The target was a DUF386 domain-containing protein from Bacillota, possibly a single domain of it: MVKGYMDALPQYSQVGIPAECIEKISEYVNSWELAALPCGKYVIDGERIYVSIQEYETKSYGDCRFETHKRYADIQCILQGREQIWVTEQPLLTPDTEYDPKADIRFWKAGKASLLDLHAGELVILLPGEAHKPCVRSGDVGKVKKAVFKIAL

The starting design was a 64-residue minibinder: LRMFSDREVKARVKRVIGLYNIGTPGSLREAIAISQDMLLRTEKEEGRNPVKNLLIIVREKLAQ

The two are predicted to dock like this:
């Protein structure tokens, strides 16, 4: 898993996502004002690459869930606001749900994790199997607008 | 039928977003009409894809 900056996106071509996918995502970020897009799903390349534009209030740590994906890698980009994303390895977590192949998601119970405190313009890259707890408030409850790119690996 | 340039597509996407944000039934119907016209007149798939998705999103908002 890699923490970085949206304006440096082309530099992350060797972190487990194919360089051609990084290139298409970088072109999309440069072509469209993501923060202005209405919330919803936007196709970039068939089922291989899409982006979900999301807006929500952050929650307390205890109200957020650890999750993993099997088929898709995430590039989560904070567009507005501030969010904590807690990260850890899957073996350090207790299972909560079975894997849902339709949603490409499995949830996990609490465990030891490391904090990533993300501001607008920052991103995190999460490969399949890398456990993360997103949507956590950074201090006070706040509104976040986020782009979540999904890349089928 | 004259095809839109990349700049014209981007400008019309901004217009559709603006009408979506106004959110009245009249503004949403106008956003739909613009989006449908753009799908006919946008040659590159890169420009058509966000318009396809915006059209779905605008229609969902109008239906509520």

The site ran from Ser31 and Trp32 of the target, through Ala36, Leu37 and Pro38, to a strand carrying Gly40, Lys41, Tyr42 and Val43. The binder met it with Lys10, Val13, Ile17 and Tyr20 on helix 1, and Pro50, Asn53, Leu54 and Ile57 on helix 3.

Every verdict on binding, like every structure, was computed rather than measured. Each variant was compared with the template, the best design up to that point.

## Variant 1: L54I

L54I was predicted to weaken binding greatly. On binder helix 3, Leu54 had rested against the target's Pro38 and Tyr42, whereas isoleucine reached only Tyr42. Branching near the backbone may have fitted poorly, and a new hydrogen bond from binder Asn49 to the target's Val43 backbone did not compensate.

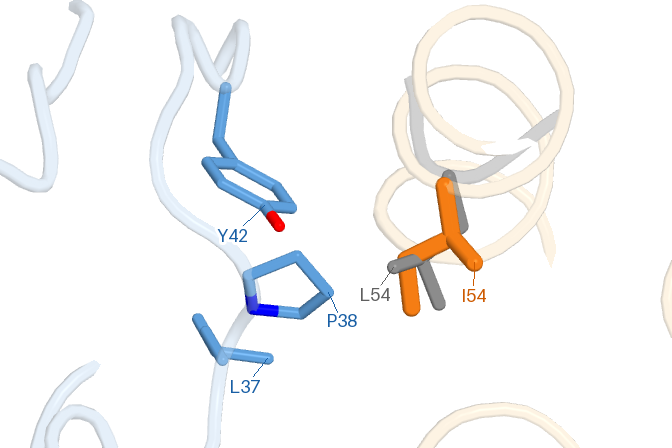
L54I near target Leu37, Pro38 and Tyr42, with the old side chain gray, the new one orange and target residues blue. These views use one predicted model apiece and draw its polar contacts as dashes; a bond that most other predictions lack is treated as absent in the text.

## Variant 2: Y20K

Y20K scored far below the template. The binder's Tyr20 had lain against target Pro38, and with lysine there the binder could not be placed reliably. Aromatic rings stack well on proline, which a flexible, charged chain probably could not imitate.

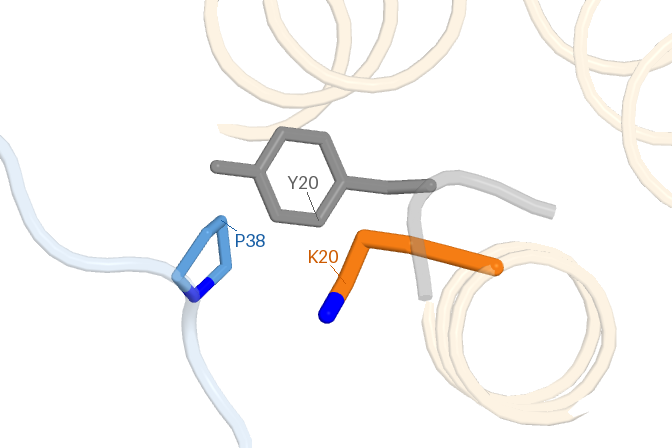
Y20K beside target Pro38.

## Variant 3: Y20R

Predicted affinity was much lower with Y20R. Exchanging the ring that covered target Pro38 for arginine left the binding mode uncertain, suggesting that a flat but charged group was no substitute.

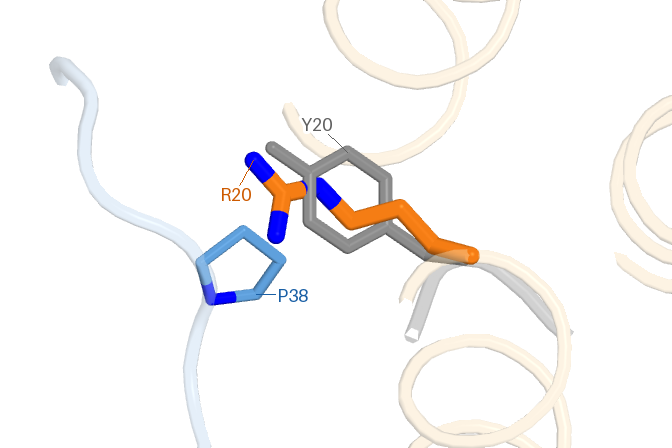
Y20R and the target's Pro38.

## Variant 4: I17K

I17K made a far poorer predicted binder. Ile17, on binder helix 1, had nestled against the target's Ala36, Leu37 and Pro38. No dependable complex emerged with lysine, plausibly because this nonpolar patch offered its charge no partner.

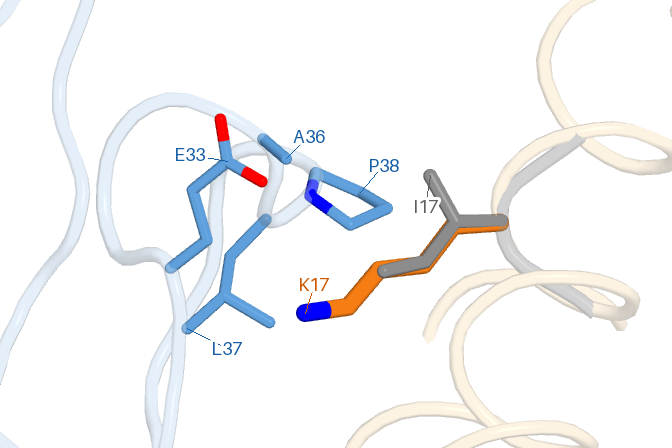
I17K laid onto the template's pose, with target Glu33, Ala36, Leu37 and Pro38.

## Variant 5: L54Q

With L54Q, predicted binding weakened sharply. Leucine had bridged the target's Pro38 and Tyr42, while the glutamine variant found no convincing placement. Burying a polar amide against those rings was probably costly.

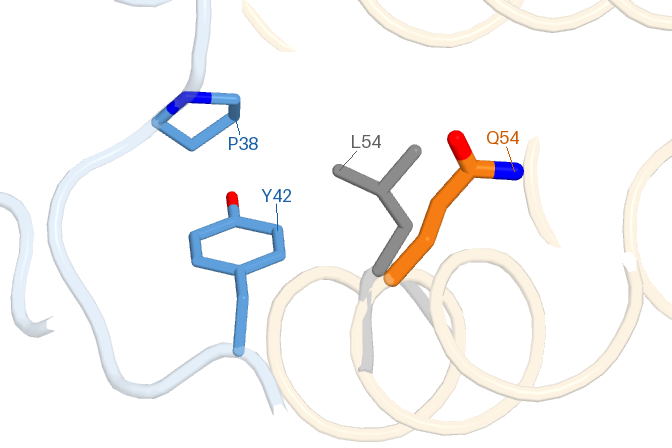
L54Q superimposed on the template's pose, near target Pro38 and Tyr42.

## Variant 6: I57V

I57V scored far below the template. Isoleucine had reached from helix 3 to the target's Gly40 and Tyr42; the shorter valine touched Pro38 instead, and binder Ile17 lost its contact with that proline. Binder Asn49 gained a hydrogen bond to the target's Val43 backbone, but isoleucine's reach apparently mattered more.

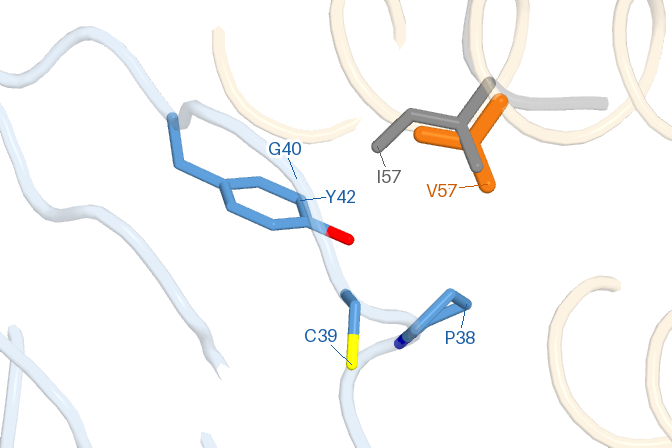
I57V with target Pro38, Cys39, Gly40 and Tyr42.

## Variant 7: P50A

P50A lowered predicted affinity steeply. Alanine touched target Trp32 just as proline had, and binder Glu46 even gained a hydrogen bond to that tryptophan. The contacts did not explain the loss.

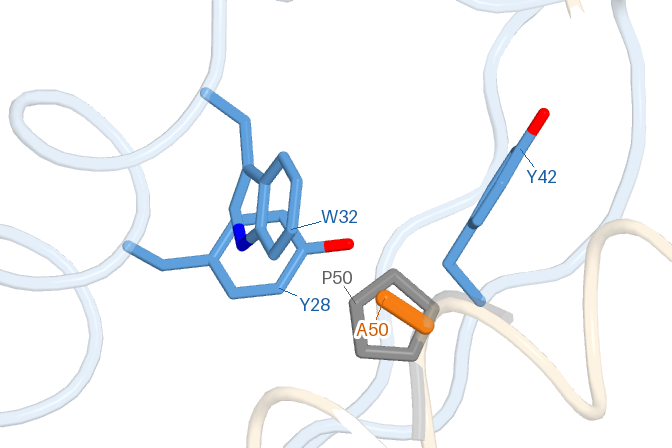
P50A among target Tyr28, Trp32 and Tyr42.

## Variant 8: V13L

V13L was a much poorer predicted binder. Leucine kept valine's contact with target Trp32, but the binder's Lys10, Ile17 and Leu54 parted from the target's Trp32, Leu37 and Tyr42, respectively. The extra bulk on helix 1 may have wedged the surfaces apart. The starting design remained the template.

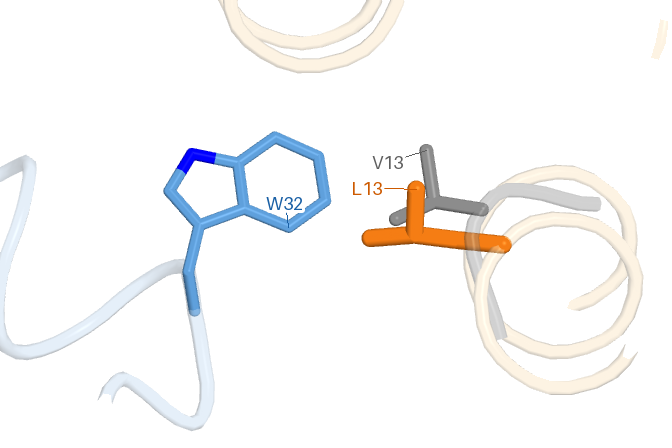
V13L against target Trp32.

## Variant 9: E46M

E46M was predicted to strengthen binding. On helix 3, glutamate had only grazed target Trp32. Methionine lay along Glu27, Tyr28 and Ser31 of a target helix and hydrogen-bonded to Trp32 through its own backbone, while binder Asn53 added a hydrogen bond to the target's Lys41 backbone. A flexible, nonpolar chain probably suited this surface by covering the tyrosine without bringing negative charge near Glu27. This variant became the template.

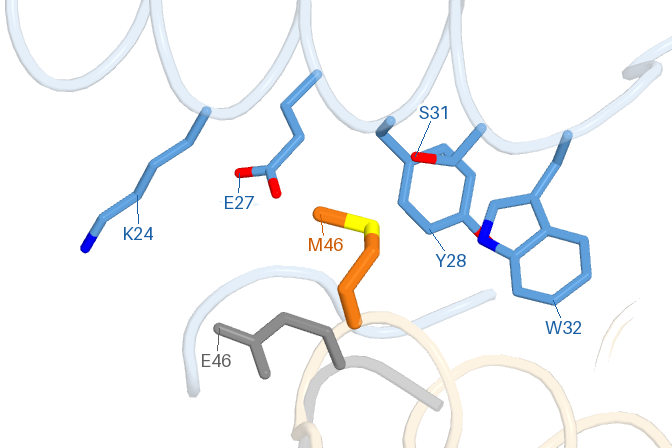
E46M with target Lys24, Glu27, Tyr28, Ser31 and Trp32.

## Variant 10: K10H

K10H left predicted affinity about the same and was not kept. The binder's Lys10 had leaned on target Ser31 and Trp32; histidine retained the tryptophan contact and hydrogen-bonded to the serine's backbone. Binder Ile17 slipped off target Leu37, perhaps offsetting any gain.

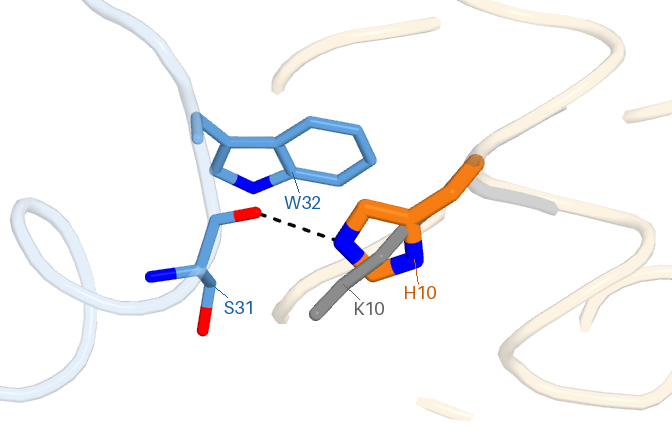
K10H beside target Ser31 and Trp32.

## Variant 11: K10R

K10R scored level with the template, which stayed in place. Arginine also lay against target Trp32 and hydrogen-bonded to the Ser31 backbone. That bond may have been worth little more than the bonds to water it replaced.

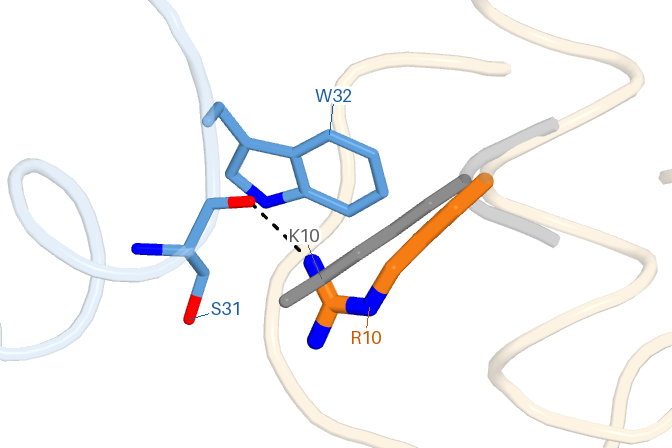
K10R next to target Ser31 and Trp32.

## Variant 12: I17F

I17F was predicted to weaken binding severely. Isoleucine had fitted the target's Ala36, Leu37 and Pro38, but phenylalanine gave no trustworthy arrangement of the chains. Together with I17K, this suggested that the patch needed a compact shape as well as nonpolar chemistry.

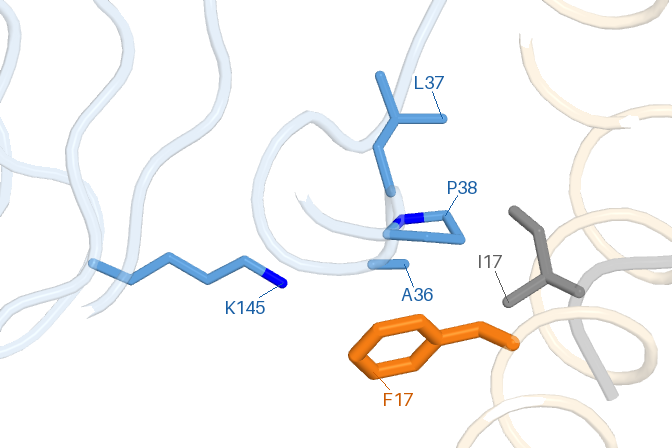
I17F with target Ala36, Leu37, Pro38 and Lys145.

## Variant 13: N53S

N53S made a better predicted binder. The binder's Asn53 had touched target Lys41 and Tyr42 and hydrogen-bonded to the backbones of Lys41 and Val43. Serine kept only the Tyr42 contact and the Val43 bond, while binder Ile57 settled against target Gly40. The smaller side chain may have let helix 3 sit more snugly on the strand, despite giving up a hydrogen bond. N53S joined E46M in the template.

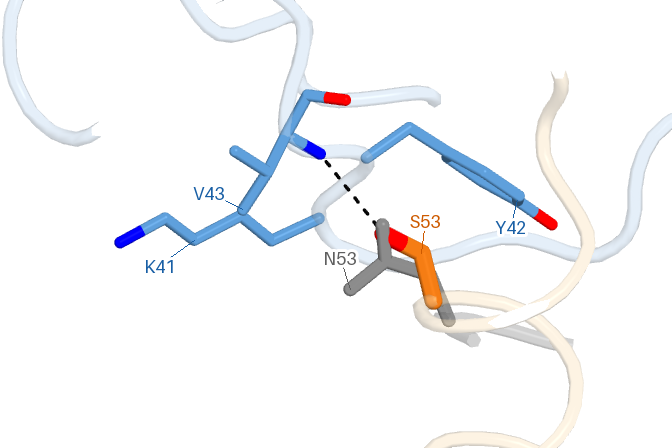
N53S along target Lys41, Tyr42 and Val43.

## Variant 14: Y20H

Predicted binding was essentially unchanged by Y20H, which was not carried forward. Histidine covered target Pro38 as tyrosine had, and binder Arg48 formed a salt bridge with target Glu27. Set against the lysine and arginine variants, this pointed to the aromatic ring as the useful feature.

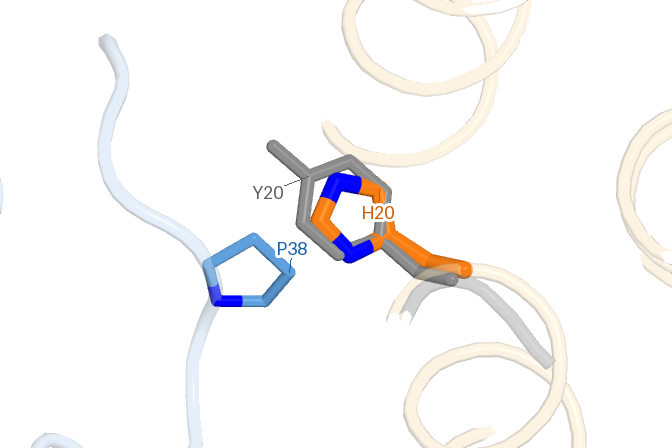
Y20H against target Pro38.

## Variant 15: L54M

L54M scored below the template and was dropped. Methionine preserved leucine's contact with target Tyr42 but not with Pro38. Its longer chain may have been awkward to accommodate, although it was still nonpolar.

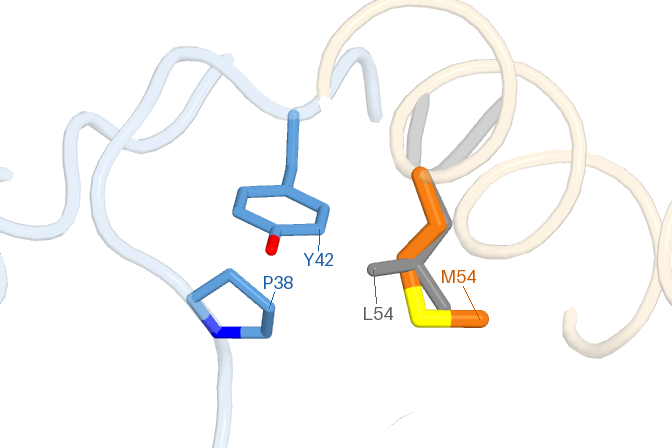
L54M near target Pro38 and Tyr42.

## Variant 16: P50M

Predicted affinity was higher with P50M. In this template, proline touched the target's Trp32, Leu37 and Tyr42; methionine held those contacts and extended to Tyr28. The binder's Met46 and Asn49 gained contacts with target Trp32 and Val43, respectively, although binder Ile17 drew away from target Ala36 and Leu37. Fuller occupation of this largely aromatic hollow was a likely cause, consistent with the poor showing of the small alanine. P50M was added to the template.

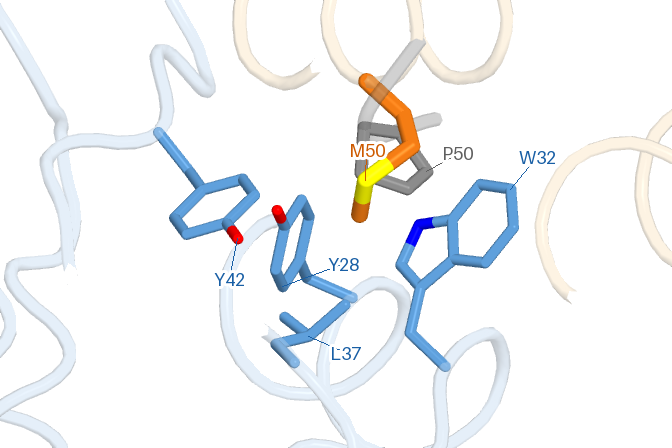
P50M among target Tyr28, Trp32, Leu37 and Tyr42.

## Variant 17: L54A

L54A was about as good a predicted binder as the template. Alanine gave up leucine's contacts with target Pro38 and Tyr42 and made no lasting ones of its own, so lost contact alone was an unlikely explanation for the earlier results here. An ill-fitting side chain may have cost more than a small one, or binder Met50 may by then have made leucine dispensable. The template kept leucine.

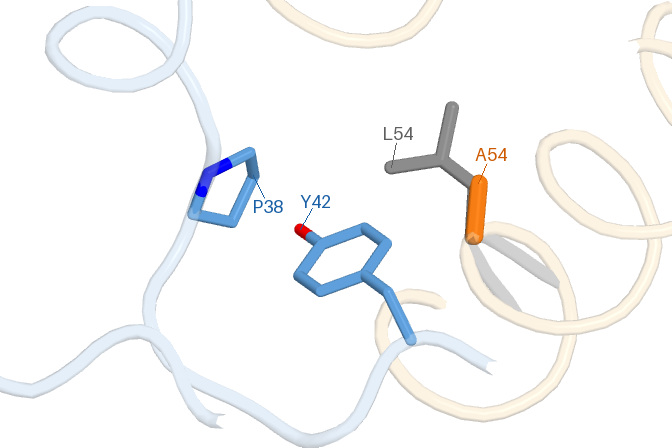
L54A beside target Pro38 and Tyr42.

## Variant 18: N49D

N49D made no appreciable difference to predicted affinity and was not adopted. On helix 3, aspartate kept asparagine's contact with target Val43 but lost the hydrogen bond to the Ile44 backbone, which apparently had contributed little.

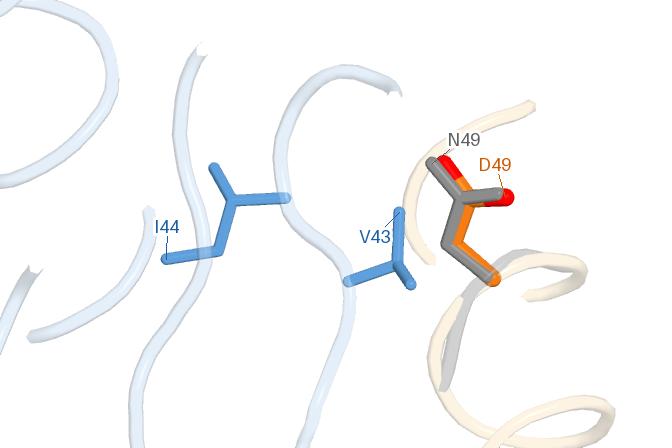
N49D with target Val43 and Ile44.

## The resulting design and the target's preferences

The best design carried E46M, N53S and P50M, and was a far better predicted binder than the start: LRMFSDREVKARVKRVIGLYNIGTPGSLREAIAISQDMLLRTEKEMGRNMVKSLLIIVREKLAQ

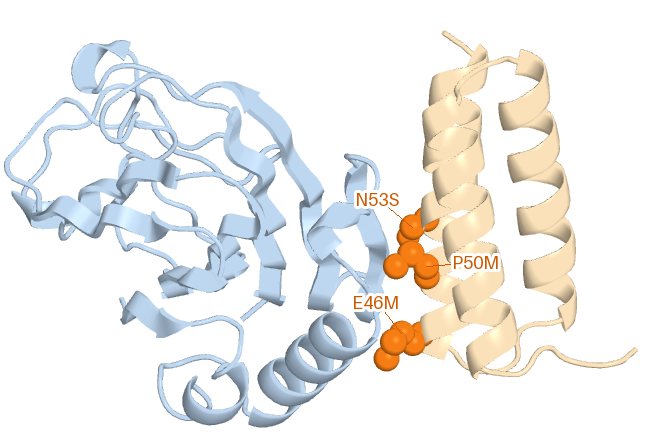
The final complex, with the target pale blue, the binder pale orange and the side chains changed from the start as orange spheres.

All the retained mutations lay on helix 3, within a confidently modelled interface. The predictions favored long, nonpolar methionines at binder positions 46 and 50, covering the target's Tyr28 and Trp32, with position 50 also reaching Leu37 and Tyr42. Along the target strand, they favored a small serine at 53, hydrogen-bonded to the Val43 backbone, and isoleucine at 57, long enough to meet Gly40 and Tyr42. Leucine suited binder position 54, and alanine was tolerated in the one template where it was tried.

On helix 1, the predictions favored a compact valine at 13 against target Trp32, with isoleucine at 17 and an aromatic ring at 20 against target Pro38. Binder positions 10 and 49 accepted the mutations tried, and hydrogen bonds gained or lost were a poor guide to predicted affinity. The choices to avoid, by these predictions, were lysine at 17, lysine or arginine at 20, extra bulk at 13 or 17, smaller residues at 50 or 57, and isoleucine, glutamine or methionine at 54.